# Fitting a minibinder to a DUF371 protein

The surface covered by this binder was a patch of beta strands ringed by loops, with methionine and valine side chains lying among arginines, acidic residues and a tyrosine. It belonged to a DUF371 domain-containing protein from Candidatus Bathyarchaeota.

Target sequence: MRLVETFRALGHPNIRASHATTLMVTREPELTPRGDCVVAVSAEKGPRDIDSRAKEAIRSPDARVSLILEAGGLAFEAAGRGDPGLTLNHPTDMVARRSRYVCDRTLMIGADKAARDIEPNLLRLLQSSACIVKITLVVET

Starting binder: NPSRRPSFSRADLDDLIASAPRIGLDELAAEGRRRAAQPLTDEQIDELAERIENAQLDAHRPQ

Here is the predicted structure of the unmutated complex.
Amino acid sequence: MRLVETFRALGHPNIRASHATTLMVTREPELTPRGDCVVAVSAEKGPRDIDSRAKEAIRSPDARVSLILEAGGLAFEAAGRGDPGLTLNHPTDMVARRSRYVCDRTLMIGADKAARDIEPNLLRLLQSSACIVKITLVVET
Amino acid sequence: NPSRRPSFSRADLDDLIASAPRIGLDELAAEGRRRAAQPLTDEQIDELAERIENAQLDAHRPQ
């Protein structure tokens, strides 16, 4: 089974994308430079807003989860696993983690990339509030 | 639960400790360095890394 959904987010001048162990997409429009895990803001969806069929699939113990960010013809993908303990109830913050840590923000664990892995050309695009980011969530079971 | 696999590696913990002062979490980083100077169990690594990582995740909001 393969489930795909897309939504939009925006860049922000304060995106640094330097965090070593996570990346975050958030519905919040504001970002200080201290938020070094954030790669997109003003997202249309937080974890709570994910389609209910996709949420159930993500909670399967064999779920594979990908989060894809596209802007200006460039793309970035973080891929990891789901987990039965994922609540997917956080209203705003969606987090891919390299670790296996589960909390309300966690979308995927064991991610193969974090914020600091975004290549420089894409990062430059993300550093503008005019940048529209297409976000694709892919769940495979 | 002795069969539970750790959520964070020691390398993850070291990265989190090293990066925390960059965003104003100097006291938490100093605590992390003090605790990590001794051998840590997998559970201790997870507890410390969780605290630091979650504090870093909260930093995107204005104070």

The 63-residue binder met this surface with its first and third helices and both terminal loops. Each design was made from, and compared with, the best one so far, called the reference. All structures and shifts in binding described here were predicted, and none was measured.

## Helix 3 and the target's arginines

The first change was N54E, at a helix 3 asparagine that hydrogen-bonded to target Y101. Computed binding went up, and this design became the reference. The glutamate lay against Y101 and formed salt bridges with target R97 and R105, so a negative charge probably suited this basic patch better than a neutral amide.

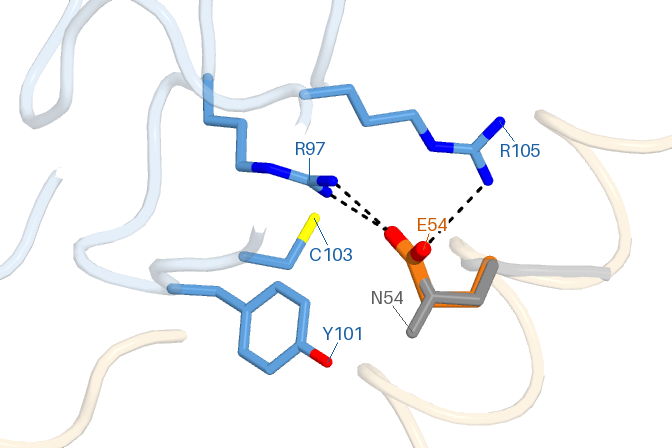
N54E, with the old side chain in gray, the new one in orange, and target R97, Y101, C103 and R105 in blue. The close-ups each come from a single predicted structure, whose polar contacts are dashed; the discussion ignores those that don't recur across predictions.

One helical turn along, D58H replaced an aspartate that formed a salt bridge with target R105. The design was far inferior by the score. Histidine still touched R105, but it is mostly uncharged, and losing the charge pair was the likely cost.

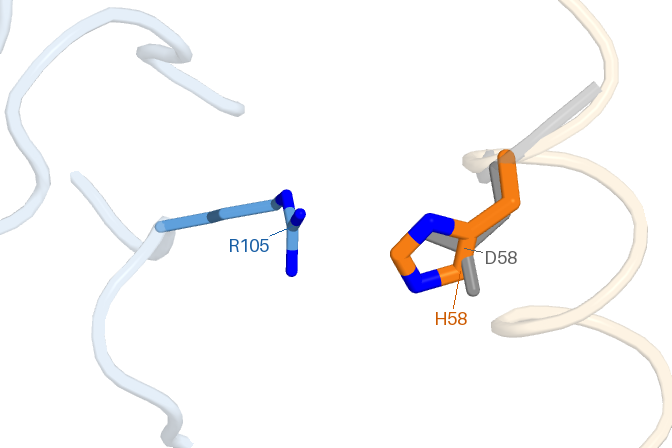
D58H beside target R105.

## The other helices and the terminal loops

R22Y altered a helix 1 arginine that had no lasting contact with the target. Computed binding fell sharply, and the binder could not be placed reliably, which left the cause unclear.

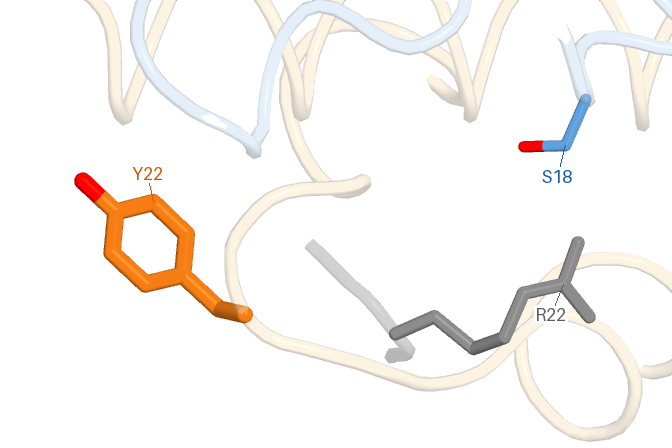
R22Y near target S18, with the variant laid onto the earlier design's pose.

The next design paired A36R, at a helix 2 position without steady target contact, with H60F in the C-terminal loop, where histidine touched target M24 and V38 and shared a backbone hydrogen bond with T32. The pair was predicted to stabilize the complex, and both were kept. Binder R36 found no partner, while F60 retained the histidine's contacts and also reached target T26, E28, L31 and D93. Fuller packing by a nonpolar ring was a plausible reason, though neither change was tried alone.

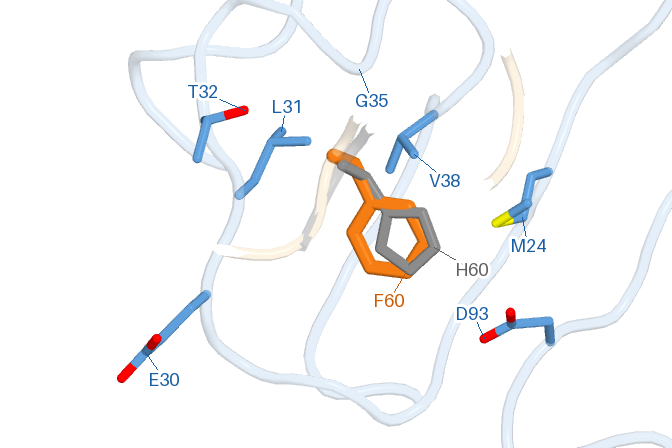
H60F among target M24, L31, T32, V38 and D93.

L57D, D58E and F60W came together. Binder L57 had rested on target T22, M24, C37, V95 and R105, D58 had paired with R105, and F60 had filled the site around M24 and L31. Computed binding went down. Binder D57 gained a salt bridge to target R97 as E54 lost its own, E58 kept the R105 pairing, and W60 lost a backbone hydrogen bond to target T32. Either a charge on nonpolar surface or an oversized ring may have hurt.

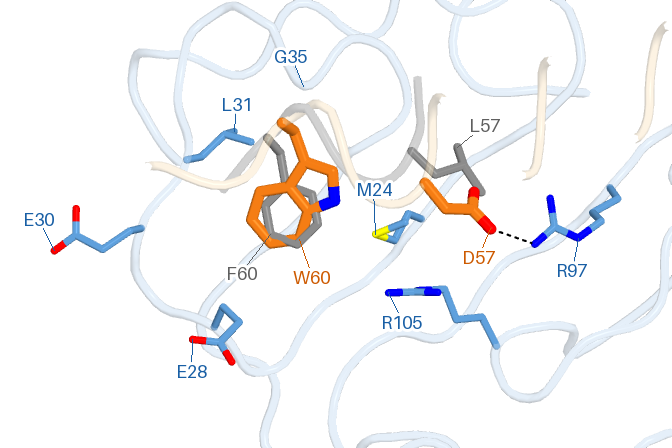
F60W and L57D with target M24, E28, L31, R97 and R105.

In the N-terminal loop, R4E reversed the charge of a residue with no regular target partner. The design was about level by the score. Nearby contacts with target R100 rearranged, but the glutamate stayed unengaged, which probably explained the indifference. It was not kept.

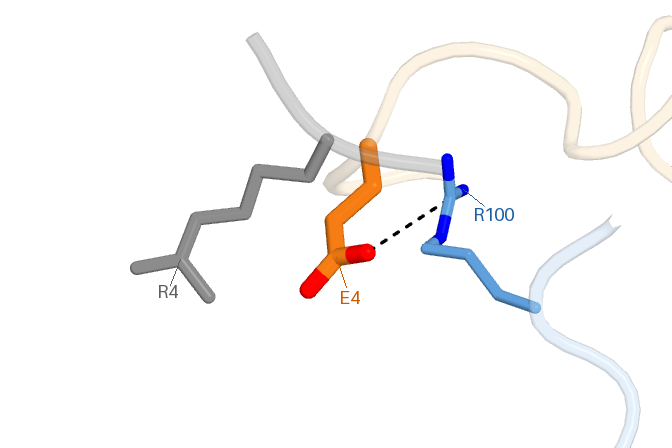
R4E near target R100, with the old binder laid onto the new pose.

P39G replaced a proline between helices 2 and 3 that made no steady contact with the target. It was predicted to destabilize the complex greatly, and no dependable placement emerged. Glycine is much more flexible than proline, so it may have loosened the link that positioned helix 3.

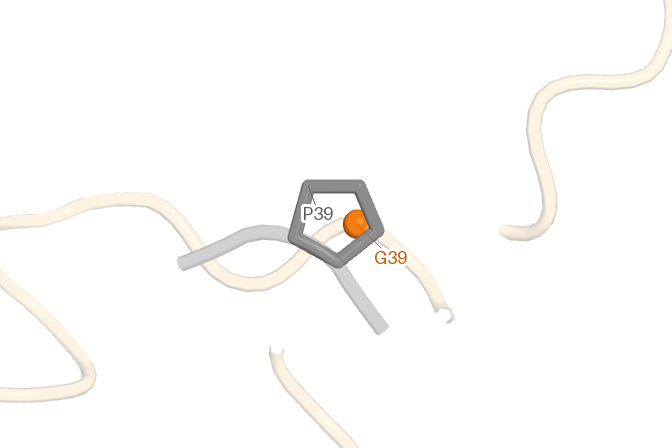
P39G, with no target residue close enough to draw.

## Helix 3 and the loop beyond it

F60N put a small polar amide where the binder's ring had touched target M24, L31, V38 and their neighbors. The result was inferior by the score. Asparagine rested only on target G35, and the flanking binder residues A59 and R61 lost polar contacts, suggesting that the ring had also steadied the loop.

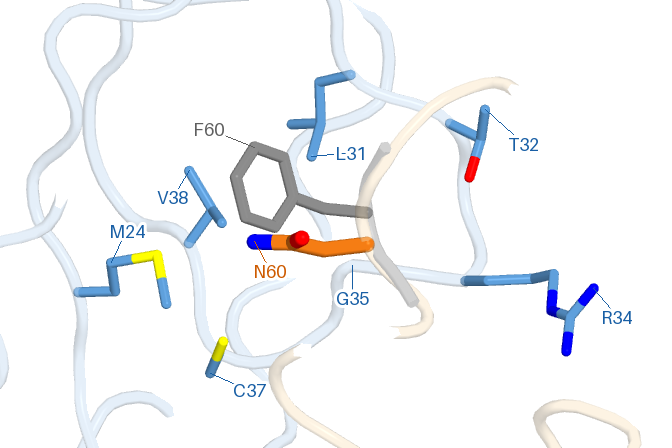
F60N with target M24, L31, T32, G35 and V38.

E53D shortened a helix 3 glutamate that hydrogen-bonded to target T21, touched T22 and formed a salt bridge with R97. Computed binding dropped steeply, and the binder's position became uncertain. Since the charge was unchanged, reach may have mattered, as may aspartate's poorer fit in helices.

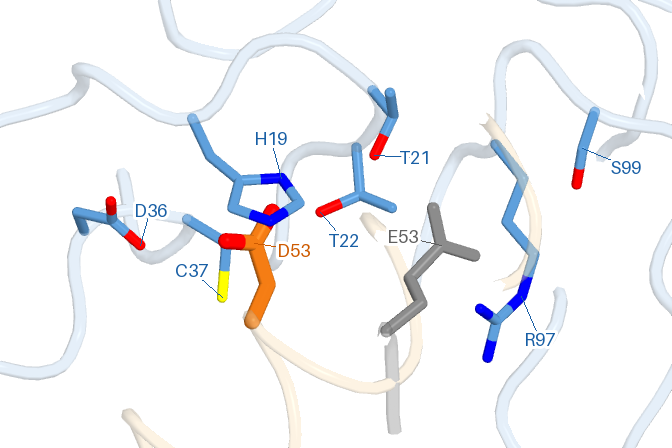
E53D laid onto the earlier design's pose, near target T21, T22 and R97.

F60L exchanged the ring nestled among target M24, L31 and V38 for a branched nonpolar side chain. By the score, this design was far inferior. Leucine reached only M24, so the site seemed to need phenylalanine's size and shape as well as its oily character. The contacts did not clearly explain why leucine fared worse than asparagine.

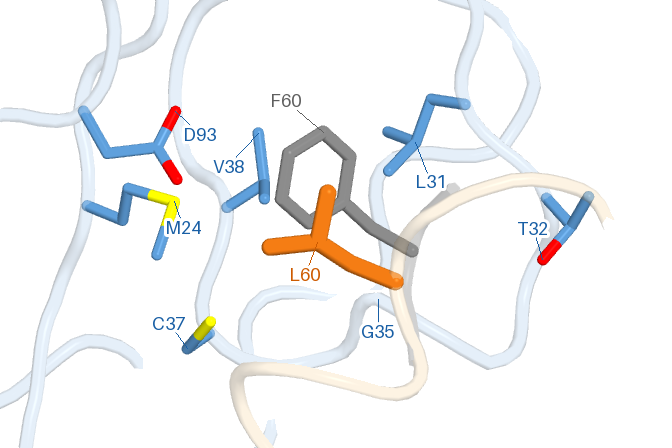
F60L with target M24, L31, V38 and D93.

## Helix 1 and the rim of the interface

P21E changed a helix 1 proline that had no persistent target contact. Computed binding rose, and the change joined the reference. The glutamate had no partner either, but binder D12 and D15 settled against target T21 and A20, while binder S7 and F8 left target Y101. The benefit was probably indirect, perhaps from a more regular helix once the proline was gone.

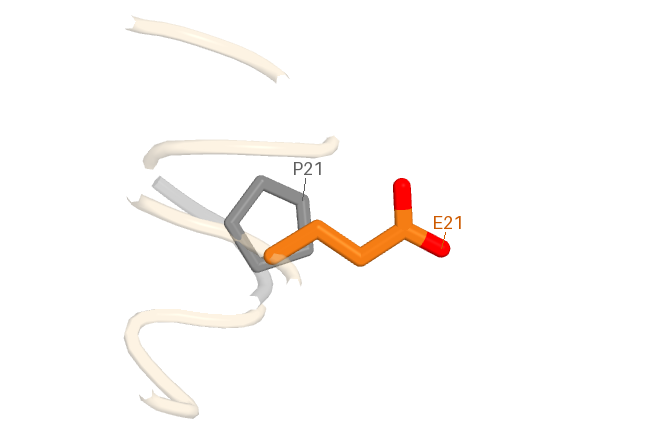
P21E, with no target residue within drawing distance.

F8Y added a hydroxyl to an N-terminal loop ring that leaned on target S99. Computed binding was essentially unchanged, and the reference stayed. Tyrosine formed a hydrogen bond to S99, but such a bond may do little more than replace one with water.

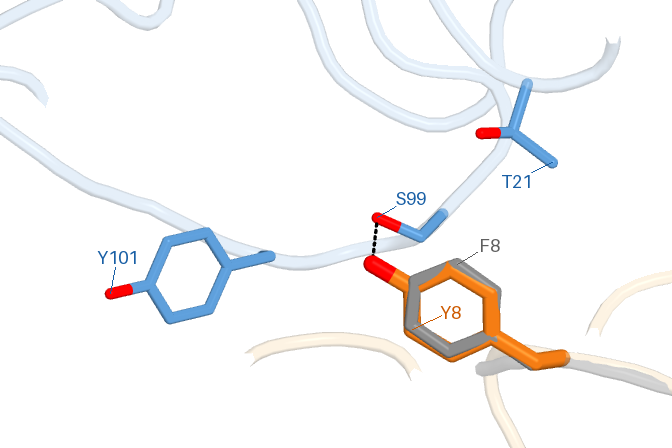
F8Y near target T21, S99 and Y101.

F8Y was then combined with D15A and Q56A. Binder F8 had touched target S99, D15 had touched A20 and paired with R116, and Q56 in helix 3 had hydrogen-bonded to H19. This design was superior by the score, and all three changes were carried forward. Binder Y8 lay on target S99, A15 only grazed A20, and A56 sat against H19. Because F8Y alone had been neutral, the gain probably needed one or both alanines. Their preference for helices may have outweighed the lost polar contacts.

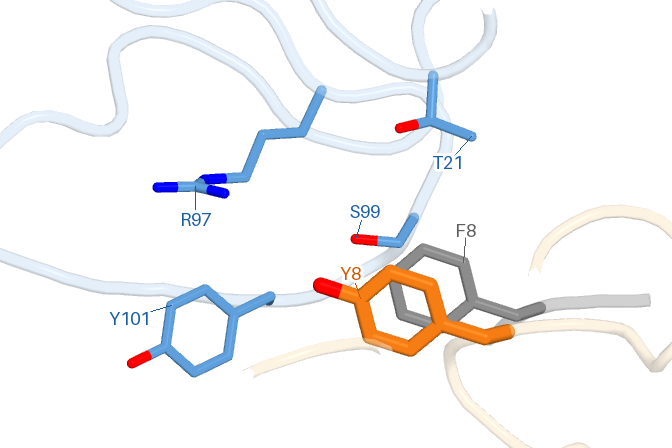
F8Y with target T21, R97, S99 and Y101.

## Across the target's strands and bordering loops

S3D, A56F and F60L changed binder residues that, respectively, brushed target R100, touched H19 and filled the site beside M24. Together they were predicted to destabilize the complex severely. Binder D3 had no stable contact, F56 spread over target H19, D36 and C37, and L60 met only G35. F60L had been very costly alone and could have accounted for the loss.

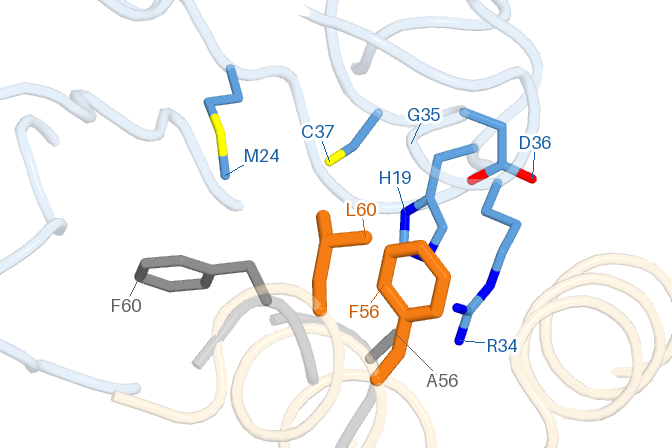
F60L and A56F with target H19, M24, G35, D36 and C37, with the old binder laid onto the new pose.

At the end of helix 3, A59S altered a residue that touched target R34 and hydrogen-bonded through its backbone to T32. Computed binding held about steady, and the change was not adopted. Serine made the same contacts, its hydroxyl apparently adding nothing.

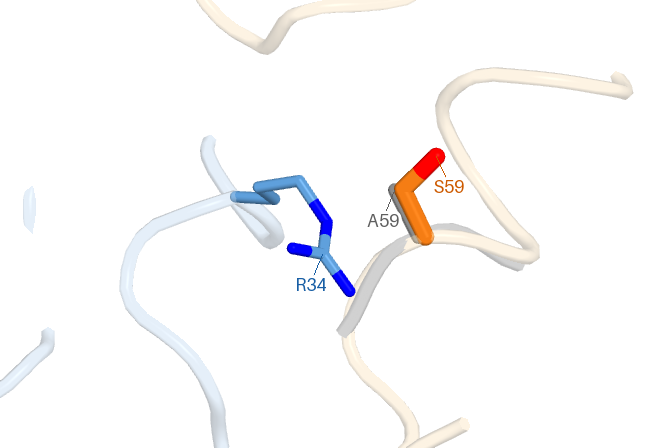
A59S beside target R34.

E53F placed an aromatic ring where the binder's glutamate had engaged target T21, T22 and R97. The design was far inferior by the score, with no trustworthy bound arrangement. Taken with E53D, this suggested that the position needed both an acidic group and the length to deliver it.

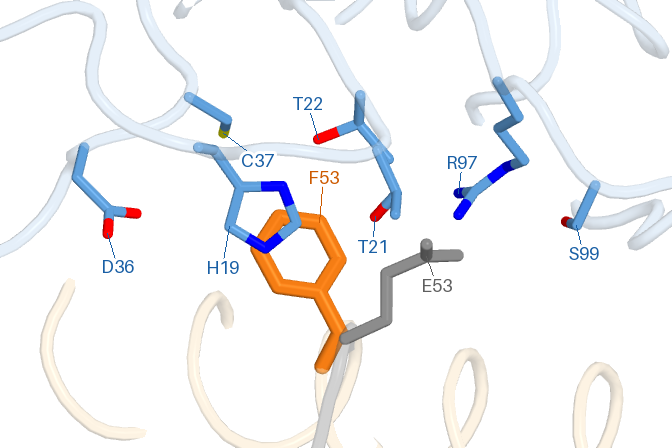
E53F among target H19, T21, T22 and R97.

Another design combined D12Q, E53N and L57T. Binder D12 had touched target T21, E53 had linked T21 and R97, and L57 had covered M24, C37, V95 and R105. Computed binding went down a long way. Binder Q12 touched target T21 and S99, N53 offered R97 a hydrogen bond in place of a salt bridge, and T57 fell short of C37 and V95. Binder E54 also lost its bridge to R97. Weaker charge pairing and thinner packing probably contributed, but their shares could not be separated.

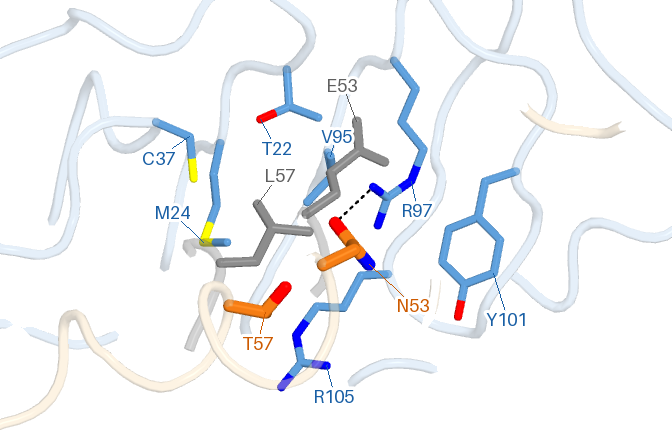
L57T and E53N with target M24, C37, V95, R97 and R105.

Y8F and F60W swapped the binder rings lying against target S99 and in the site beside M24. The pair was predicted to destabilize the complex strongly. Binder F8 still touched S99, and W60 packed widely, but the hydrogen bonds from binder positions 59 and 60 to target T32 disappeared. Since the two rings at position 8 had earlier performed alike, the likelier cause was tryptophan's bulk displacing the loop.

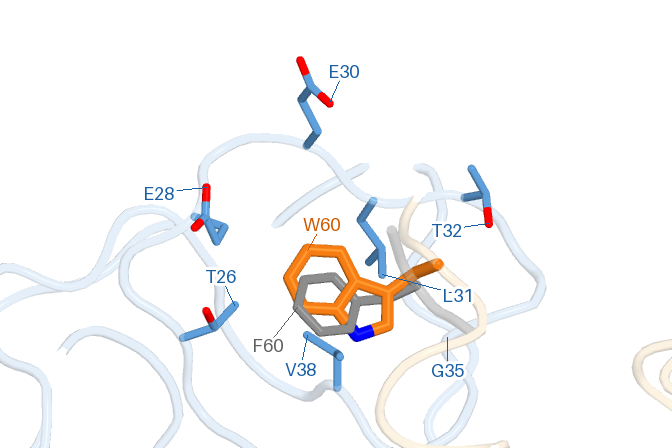
F60W with target T26, E28, E30, L31, T32 and V38.

## What this target wants from a binder

The best design carried F8Y, D15A, P21E, A36R, N54E, Q56A and H60F. It was far superior to the start by the score, and its interface was predicted with confidence.

Final binder: NPSRRPSYSRADLDALIASAERIGLDELAAEGRRRRAQPLTDEQIDELAERIEEAALDAFRPQ

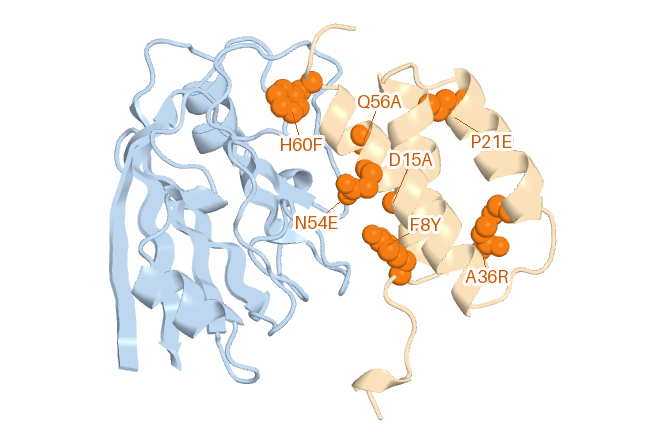
The whole final complex, with the target in pale blue, the binder in pale orange and side chains that differ from the start as orange spheres.

The predictions favored an acidic face on binder helix 3, with glutamates at 53 and 54 and aspartate at 58 meeting target R97 and R105. They also favored phenylalanine at binder position 60, fitted against target M24, L31 and V38 with its backbone bonded to T32. Leucine at binder position 57 appeared to suit target M24, C37 and V95, though it was only replaced alongside other changes.

At the rim, the predictions tolerated the substitutions tried at binder positions 4, 8 and 59, and accepted alanine at 15 and 56. Positions without target contacts mattered too: glutamate was preferred to proline at 21, while binder R22 and P39 were best left in place. The changes to avoid, by these predictions, were shortening or neutralizing binder E53, removing the charge at 58, and putting either a smaller side chain or a bulkier ring at 60.